# A helical minibinder against the prophage CPS-53 integrase

A proline at the start of a helix marks this site on the prophage CPS-53 integrase from Cardiobacteriaceae. Nonpolar side chains lie beside it, with exposed backbone on one flank and basic residues on the other.

Target sequence, possibly a single domain: MRLTEKTIKNAPPGERPYKLFDGGGLHLFITPRGGKYWRYRYRFDGQDCTLSLGVYPKVRLKQARQLHRDAQSLLAQDTDPHRHKQKRKQAEKQQDNFEKVAREWYAHQRPAWKNEKHAWQVIHTLEQYVFPHIGGKAVSEIQPPAIVSILNRLADKPETRTRVKQRISAVFAL

Starting binder, 67 residues: DVDALALILEFILELLSKAIQKARKSGNFTPRAHRKAILFLLEVIDVIDRAAEEEKEDGKEKKEESQ

The two are predicted to dock like this:
């Protein structure tokens, strides 16, 4: 029997967690503290899996059903909805990380550099001295101390320090 | 003076970091504003680097003149 918004809104917490089912593996998981969590139970590669679809009331019944249909479609294509969700979240986090932005900058600049040695040195300098420290961070979340720390590690290499400073500036200026 | 330049950089770094944190908590801080703040820091570092190099050159000239 399918859920209604009234049933969901009025569902009380119990002494133990419990579930209200909407069919096809879609259910609302209700905790003793009153949390209401949309979940999709399915099987993939012979294993029982559960996908979190969101928290009620931020995700309401209509949206939960759409997310459920999307997950069922992935499963019908032999794609694990859980892995797909994790892969999308990873890609979204990395969309504006420093390394990704810096490599896009490099690709745009690369055709203008006729000297292959120079081009290699530009990206190698970033790979060696910069990416290990801030490459995985979102550009908007890189804080001043991280920049200073990178440059302080190069105090004994003033020419390299100047080049690193210039390359970091070019990436932030995009 | 190299020690004074280092103290200036440390002060600016602390002030800028606190300003960024406060602005982000208030919701008044865009990704563009963040990038501009980092570019400002990099410019400050460049000014300090050039000033430190000038002090080294002045020190060399004074030693040569005194000989």
């Amino acid at each position: 029997m399918r859920l209604t918004e009234k049933t969901i809104k009025n569902a009380p917490p119990g002494e133990r967690p419990y579930k209200l089912f909407d069919g096809g593996g879609l259910h609302l998981f209700i905790t003793p503290r009153g949390g209401k969590y949309w979940r999709y139970r399915y099987r993939f590669d012979g294993q029982d899996c559960t996908l979190s679809l969101g928290v009620y009331p931020k995700v309401r019944l209509k949206q939960a059903r759409q997310l459920h249909r999307d997950a069922q479609s992935l499963l019908a294509q032999d794609t694990d909805p859980h892995r797909h969700k994790q892969k999308r979240k990873q890609a979204e986090k990395q969309q504006d990380n420093f390394e990704k932005v810096a490599r896009e900058w490099y690709a745009h600049q690369r055709p203008a550099w006729k000297n292959e040695k120079h081009a290699w040195q530009v990206i190698h300098t970033l790979e060696q001295y910069v990416f290990p420290h801030i490459g995985g961070k979102a550009v908007s979340e890189i804080q001043p101390p991280a920049i200073v720390s990178i440059l302080n590690r190069l105090a004994d290499k003033p020419e390299t320090r100047t080049r690193v400073k210039q390359r970091i500036s070019a990436v932030f200026a995009l | 003076d190299v020690d004074a330049l280092a103290l200036i950089l440390e002060f600016i770094l602390e002030l800028l970091s606190k300003a960024i944190q406060k602005a982000r908590k208030s919701g008044n801080f865009t990704p563009r504003a963040h990038r501009k703040a980092i570019l400002f820091l990099l410019e400050v570092i460049d000014v300090i680097d050039r000033a430190a190099e000038e002090e080294k050159e002045d020190g060399k000239e004074k030693k040569e003149e005194s000989q």

All structures and binding effects here are computed, with no laboratory test behind them. Residues numbered above 100 belong to the target, and the rest to the binder.

The binder's first helix crosses that proline, Pro144. Its second runs from Ser140, over the nonpolar patch around Ile147 and Phe172, to Arg161 and Lys165. Each trial alters the incumbent, the best design so far.

## The proline and the basic flank

Trial 1 combines L13T and F29H. Leu13 rests on Pro144, Pro145 and Val148, while Phe29, in a loop, has no steady target contact. The variant ranks higher and becomes the incumbent. Thr13 keeps the same partners, His29 grazes Ser140, and Leu16 eases off Pro144. Polar side chains may suit these edge positions, though neither change is isolated.

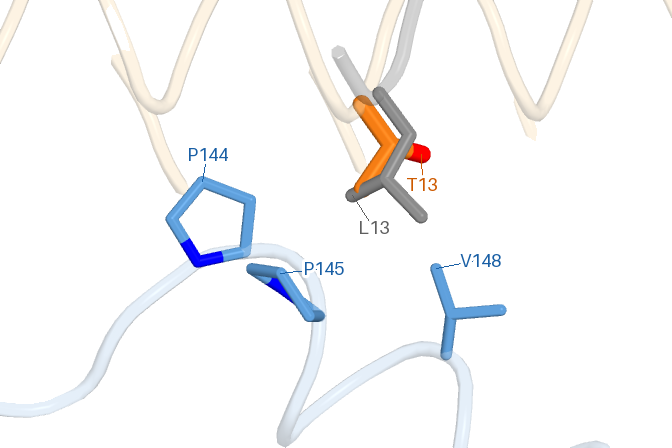
L13T beside Pro144, Pro145 and Val148, with the old side chain gray, the new one orange and target residues blue. Only one of the repeated predictions is pictured each time, with dashes for its possible hydrogen bonds; the discussion ignores those that don't recur across predictions.

Trial 2 makes S17M and I45D. Ser17 skims both prolines, and Ile45 lies against Leu151 and Lys165. The predicted effect is negative. Met17 packs against the prolines and Asp45 forms salt bridges with Arg161 and Lys165, but the Leu151 contact goes, as does that of Leu42 with Ile147. The new charge pairing may not repay the lost nonpolar packing.

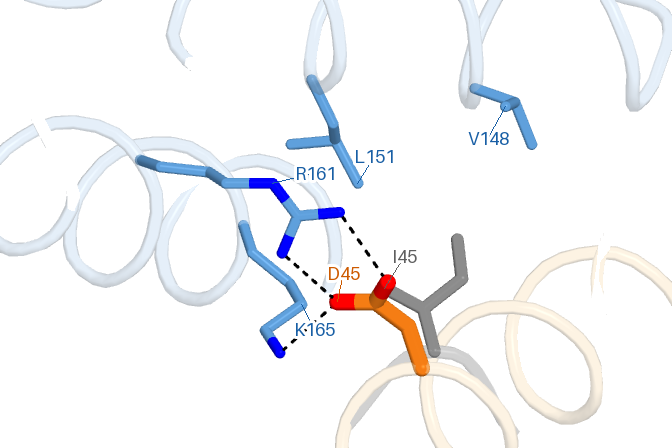
I45D among Val148, Leu151, Arg161 and Lys165.

Trial 3 brings S17H, R24K, L39A and I45V. Besides the contacts of Ser17 and Ile45, this affects the hydrogen bond from Arg24 to the Ser140 backbone and the packing of Leu39 on Ser169, Phe172 and Ala173. The design ranks lower. His17 hydrogen-bonds to Gln143 and Val45 keeps isoleucine's partners, but Lys24 loses the backbone bond and Ala39 falls short of the target. Uncovering the Phe172 patch is one plausible cost.

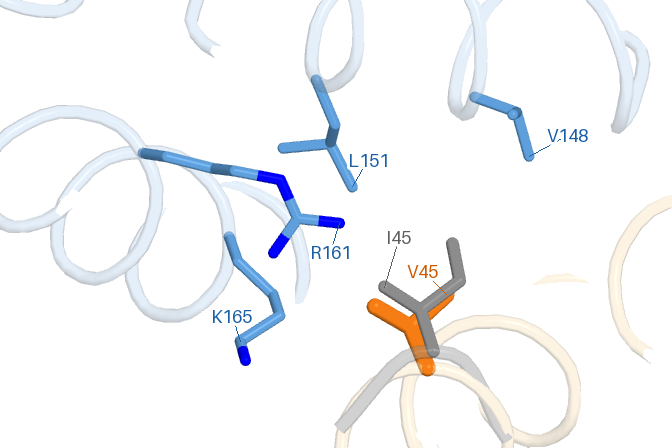
I45V with Val148, Leu151, Arg161 and Lys165.

## The Ser140 backbone and the nonpolar center

Trial 4 pairs L16K with H34R. Leu16 only brushes Pro144, whereas His34 hydrogen-bonds to the backbone of Ser140 and Ile142. The variant is expected to be a much weaker binder, and no reliable bound arrangement emerges. Arginine may be too long to reproduce the ring's bonds, or Lys16 may disturb packing between the binder's helices.

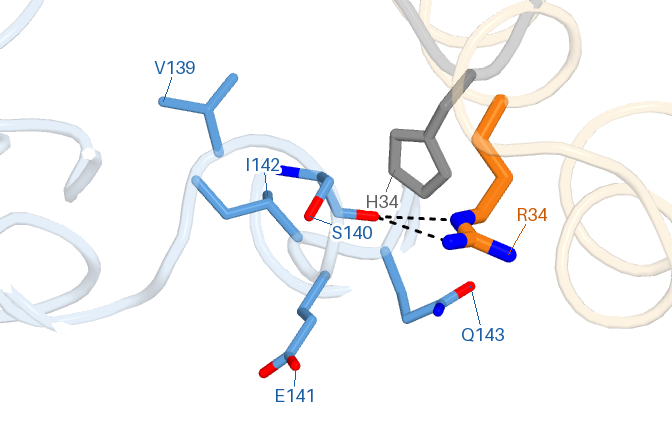
H34R beside the target stretch from Val139 to Gln143.

Trial 5 tests L9Y and I38M. Leu9 lightly touches Val148, and Ile38 sits on Pro144, Ile147 and Phe172. The design underperforms badly in silico. Tyr9 grazes Arg161, Met38 misses Ile147, and Leu41 loses Val148. These modest shifts only partly explain the drop, though flexible methionine may fill the center less well than branched isoleucine.

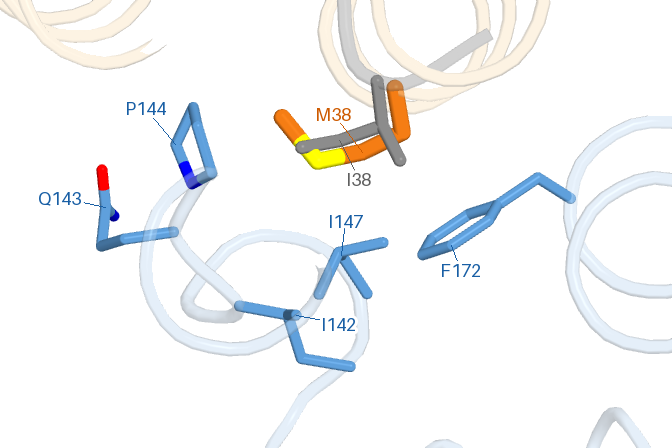
I38M against Pro144, Ile147 and Phe172.

In trial 6, P31Y replaces a proline just touching Ser140, and L42W a leucine nestled among Ile147, Ile168 and Ser169. The variant ranks far lower and cannot be placed with confidence. Tryptophan probably overfills the leucine's space, although Tyr31 may contribute.

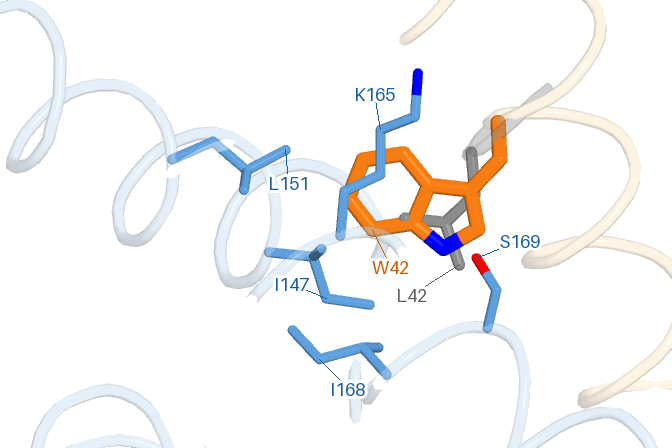
L42W amid Ile147, Ile168 and Ser169.

Trial 7 makes L16M, I20V, L39E and D46E. Leu16 and Ile20 meet Pro144, the former only lightly, Leu39 covers Phe172 and Ala173, and Asp46 pairs with Lys165. The predicted effect is strongly negative, leaving the binding mode uncertain. The three other changes are conservative, so a carboxylate on the nonpolar patch is the leading suspect.

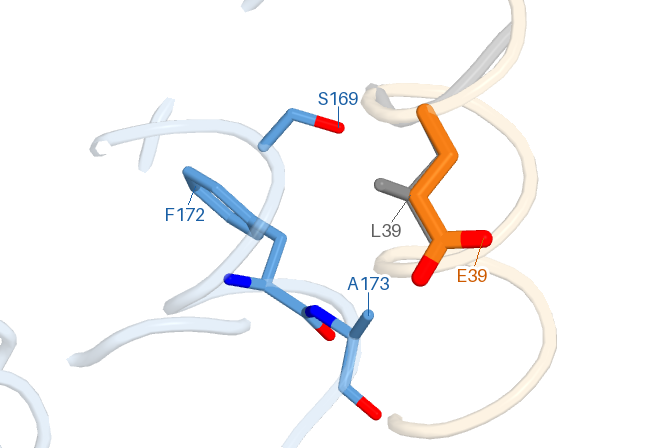
L39E facing Ser169, Phe172 and Ala173.

## The rims of the site

Trial 8 applies R24E to the arginine bonded to Ser140 and I45S to the isoleucine on Leu151 and Lys165. The variant is predicted to bind more weakly. Glu24 merely skims Gln143, and Ser45 hardly reaches Leu151, Arg161 or Lys165. As with aspartate, a small polar residue at 45 seems to leave Leu151 poorly covered.

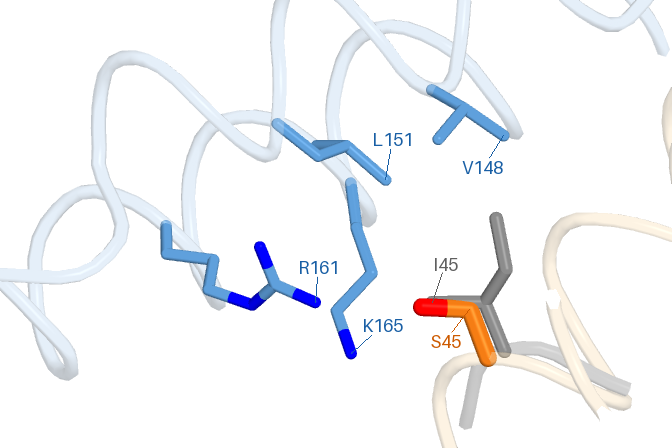
I45S near Leu151, Arg161 and Lys165.

Trial 9 combines I20L, H29Y, P31A and L39F. Ile20 contacts Pro144, His29 and Pro31 graze Ser140, and Leu39 spans Ser169, Phe172 and Ala173. The design underperforms in silico. Leu20 retains Pro144 and Tyr29 settles on Ser140, but Ala31 leaves the target, Phe39 misses Phe172, and Arg35 loses Val139. A flat ring may fit this patch less well than leucine.

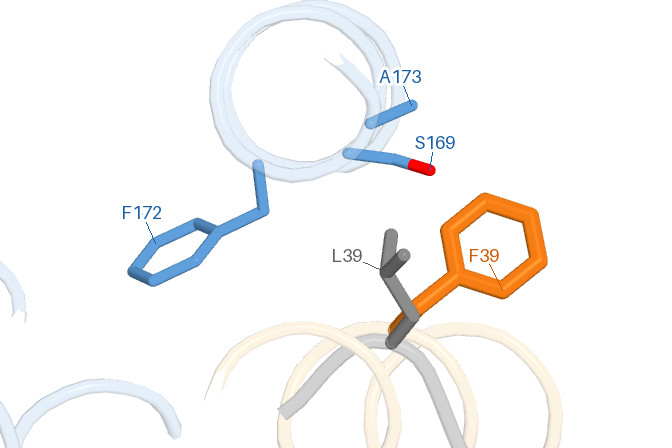
L39F beside Ser169, Phe172 and Ala173.

Trial 10 changes the second helix through R35Q, L39I, L41K and D49S. Arg35 lies on Val139 and Phe172 and hydrogen-bonds to the Leu174 backbone, next to the patch under Leu39. Leu41 covers Pro144, Ile147 and Val148, and Asp49 pairs with Arg161 and Lys165. The variant ranks far lower, with no dependable model of the complex. Placing lysine on nonpolar surface and removing an acid could both be costly.

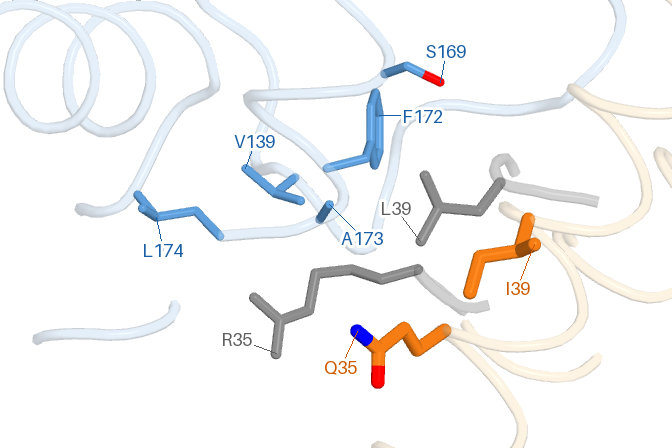
R35Q and L39I near Val139, Phe172 and Leu174, with the variant laid onto the incumbent's pose.

Trial 11 introduces K22R, R24K, P31V and A33G. Lys22 and Ala33 have no steady target contact, Arg24 bonds to the Ser140 backbone, and Pro31 brushes Ser140. The design is predicted to bind more tightly and takes over as the incumbent. Lys24 gives up the hydrogen bond, Val31 still brushes Ser140, and Arg22 and Gly33 stay clear of the target. Val148 now packs against Leu9 instead of Thr13. The contacts do not explain the gain, but the Arg24 bond appears dispensable.

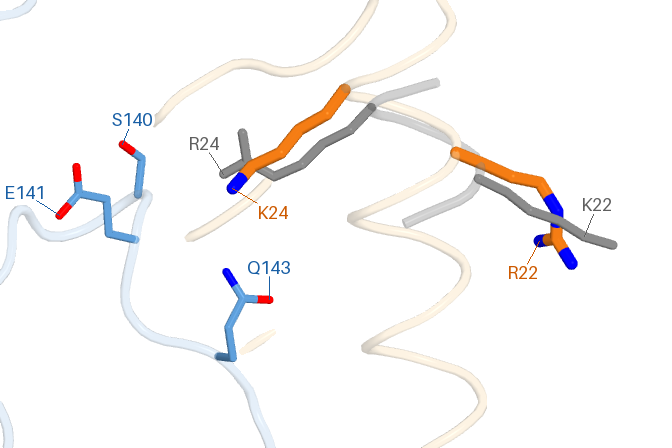
R24K and K22R, shown with Ser140, Glu141 and Gln143.

## Along the face of the second helix

Trial 12 makes L41H and I45V, at the leucine over Pro144, Ile147 and Val148 and the isoleucine on Leu151. The predicted effect is negative. His41 keeps only Pro144, Val45 scarcely reaches Leu151, and Arg35 loses its packing on Val139 and Phe172. New backbone bonds from Lys24 and His34 apparently cannot offset the thinner nonpolar cover.

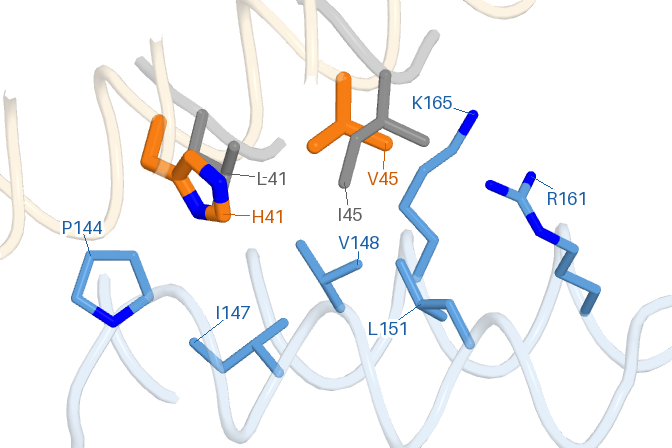
L41H and I45V over Pro144, Ile147, Val148 and Leu151.

Trial 13 joins L16N, at the leucine skimming Pro144, with D46Q, at the salt bridge to Lys165. The variant is expected to be a far weaker binder, and its placement is unresolved. Glutamine cannot supply aspartate's charge, while asparagine favors helices less than leucine, so either could be responsible.

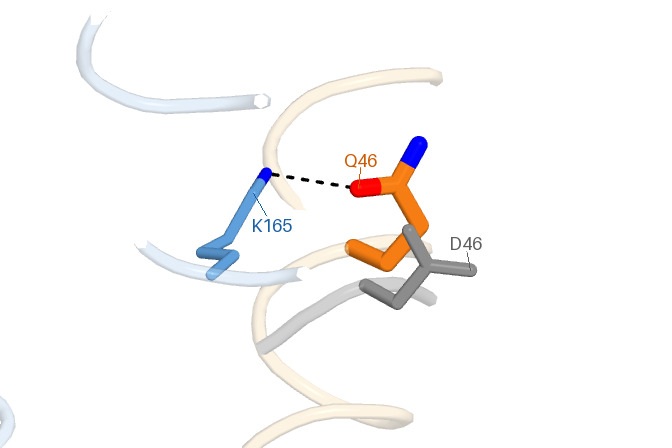
D46Q opposite Lys165.

Trial 14 tests K24N and H34N. Lys24 grazes Ser140 and Gln143, and His34 packs against Ser140 while bonding to its backbone and that of Ile142. The design ranks much lower. Asn24 makes the same light contacts, but Asn34 keeps only the Ser140 bond, and Leu9 leaves Val148. This suggests that the histidine ring's reach and packing matter.

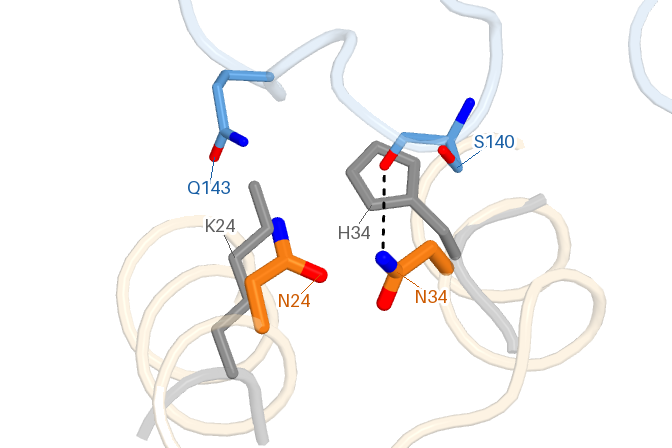
H34N and K24N near Ser140 and Gln143, with the old binder laid onto the new pose.

Trial 15 combines L16F, I38Y, L41M and D49E. Leu16 borders Pro144, Ile38 and Leu41 cover the center around Ile147, and Asp49 engages Arg161 and Lys165. The variant underperforms severely in silico and yields no trustworthy complex. Tyrosine may crowd the center, though its effect cannot be separated from the others.

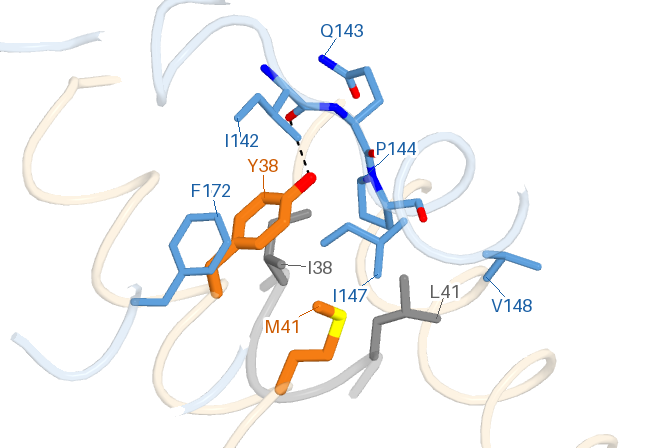
I38Y and L41M around Pro144, Ile147, Val148 and Phe172.

Trial 16 makes S17G and I38G, removing a light touch on the prolines and the packing on Pro144, Ile147 and Phe172. The design is predicted to bind far more weakly, with no clear docking position. Glycine probably leaves a cavity at 38 and may loosen both helices.

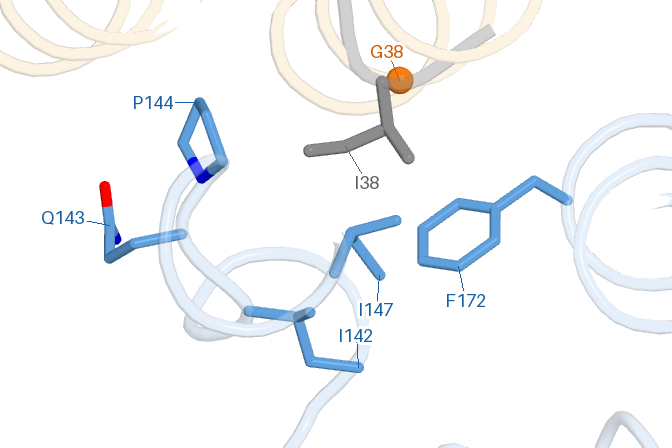
I38G by Pro144, Ile147 and Phe172, with the variant laid onto the incumbent's pose.

## What the target asks of a binder

The best design comes from trial 11 and carries L13T, K22R, R24K, F29H, P31V and A33G. It ranks far higher than the start, and its interface is predicted with confidence.

Final sequence: DVDALALILEFITELLSKAIQRAKKSGNHTVRGHRKAILFLLEVIDVIDRAAEEEKEDGKEKKEESQ

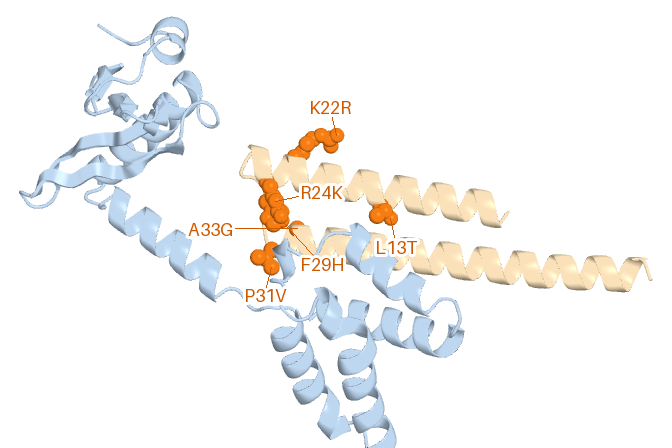
The final complex, with the target pale blue, the binder pale orange and side chains that differ from the start as orange spheres.

Every trial bundles changes, so preferences at single positions are inferences. The predictions favor branched aliphatic side chains along the second helix: Ile38 and Leu41 over Pro144 and Ile147, Leu39 on Phe172 and Ala173, Leu42 against Ile168, and Ile45 on Leu151. At one end, they favor His34 and Arg35 bonding to exposed target backbone. At the other, they favor Asp46 facing Lys165 and Asp49 facing both Lys165 and Arg161.

On the first helix, Leu9, Thr13 and Ile20 cover Val148 and the prolines. Leu16 is worth keeping despite its slight contact, since every variant replacing it ranks far lower, though always alongside changes on the second helix. The edge positions 13, 24, 29 and 31 accept some variation. The predictions argue against putting charges, large rings or very small residues on the nonpolar center, and against trading its packing for extra polar contacts.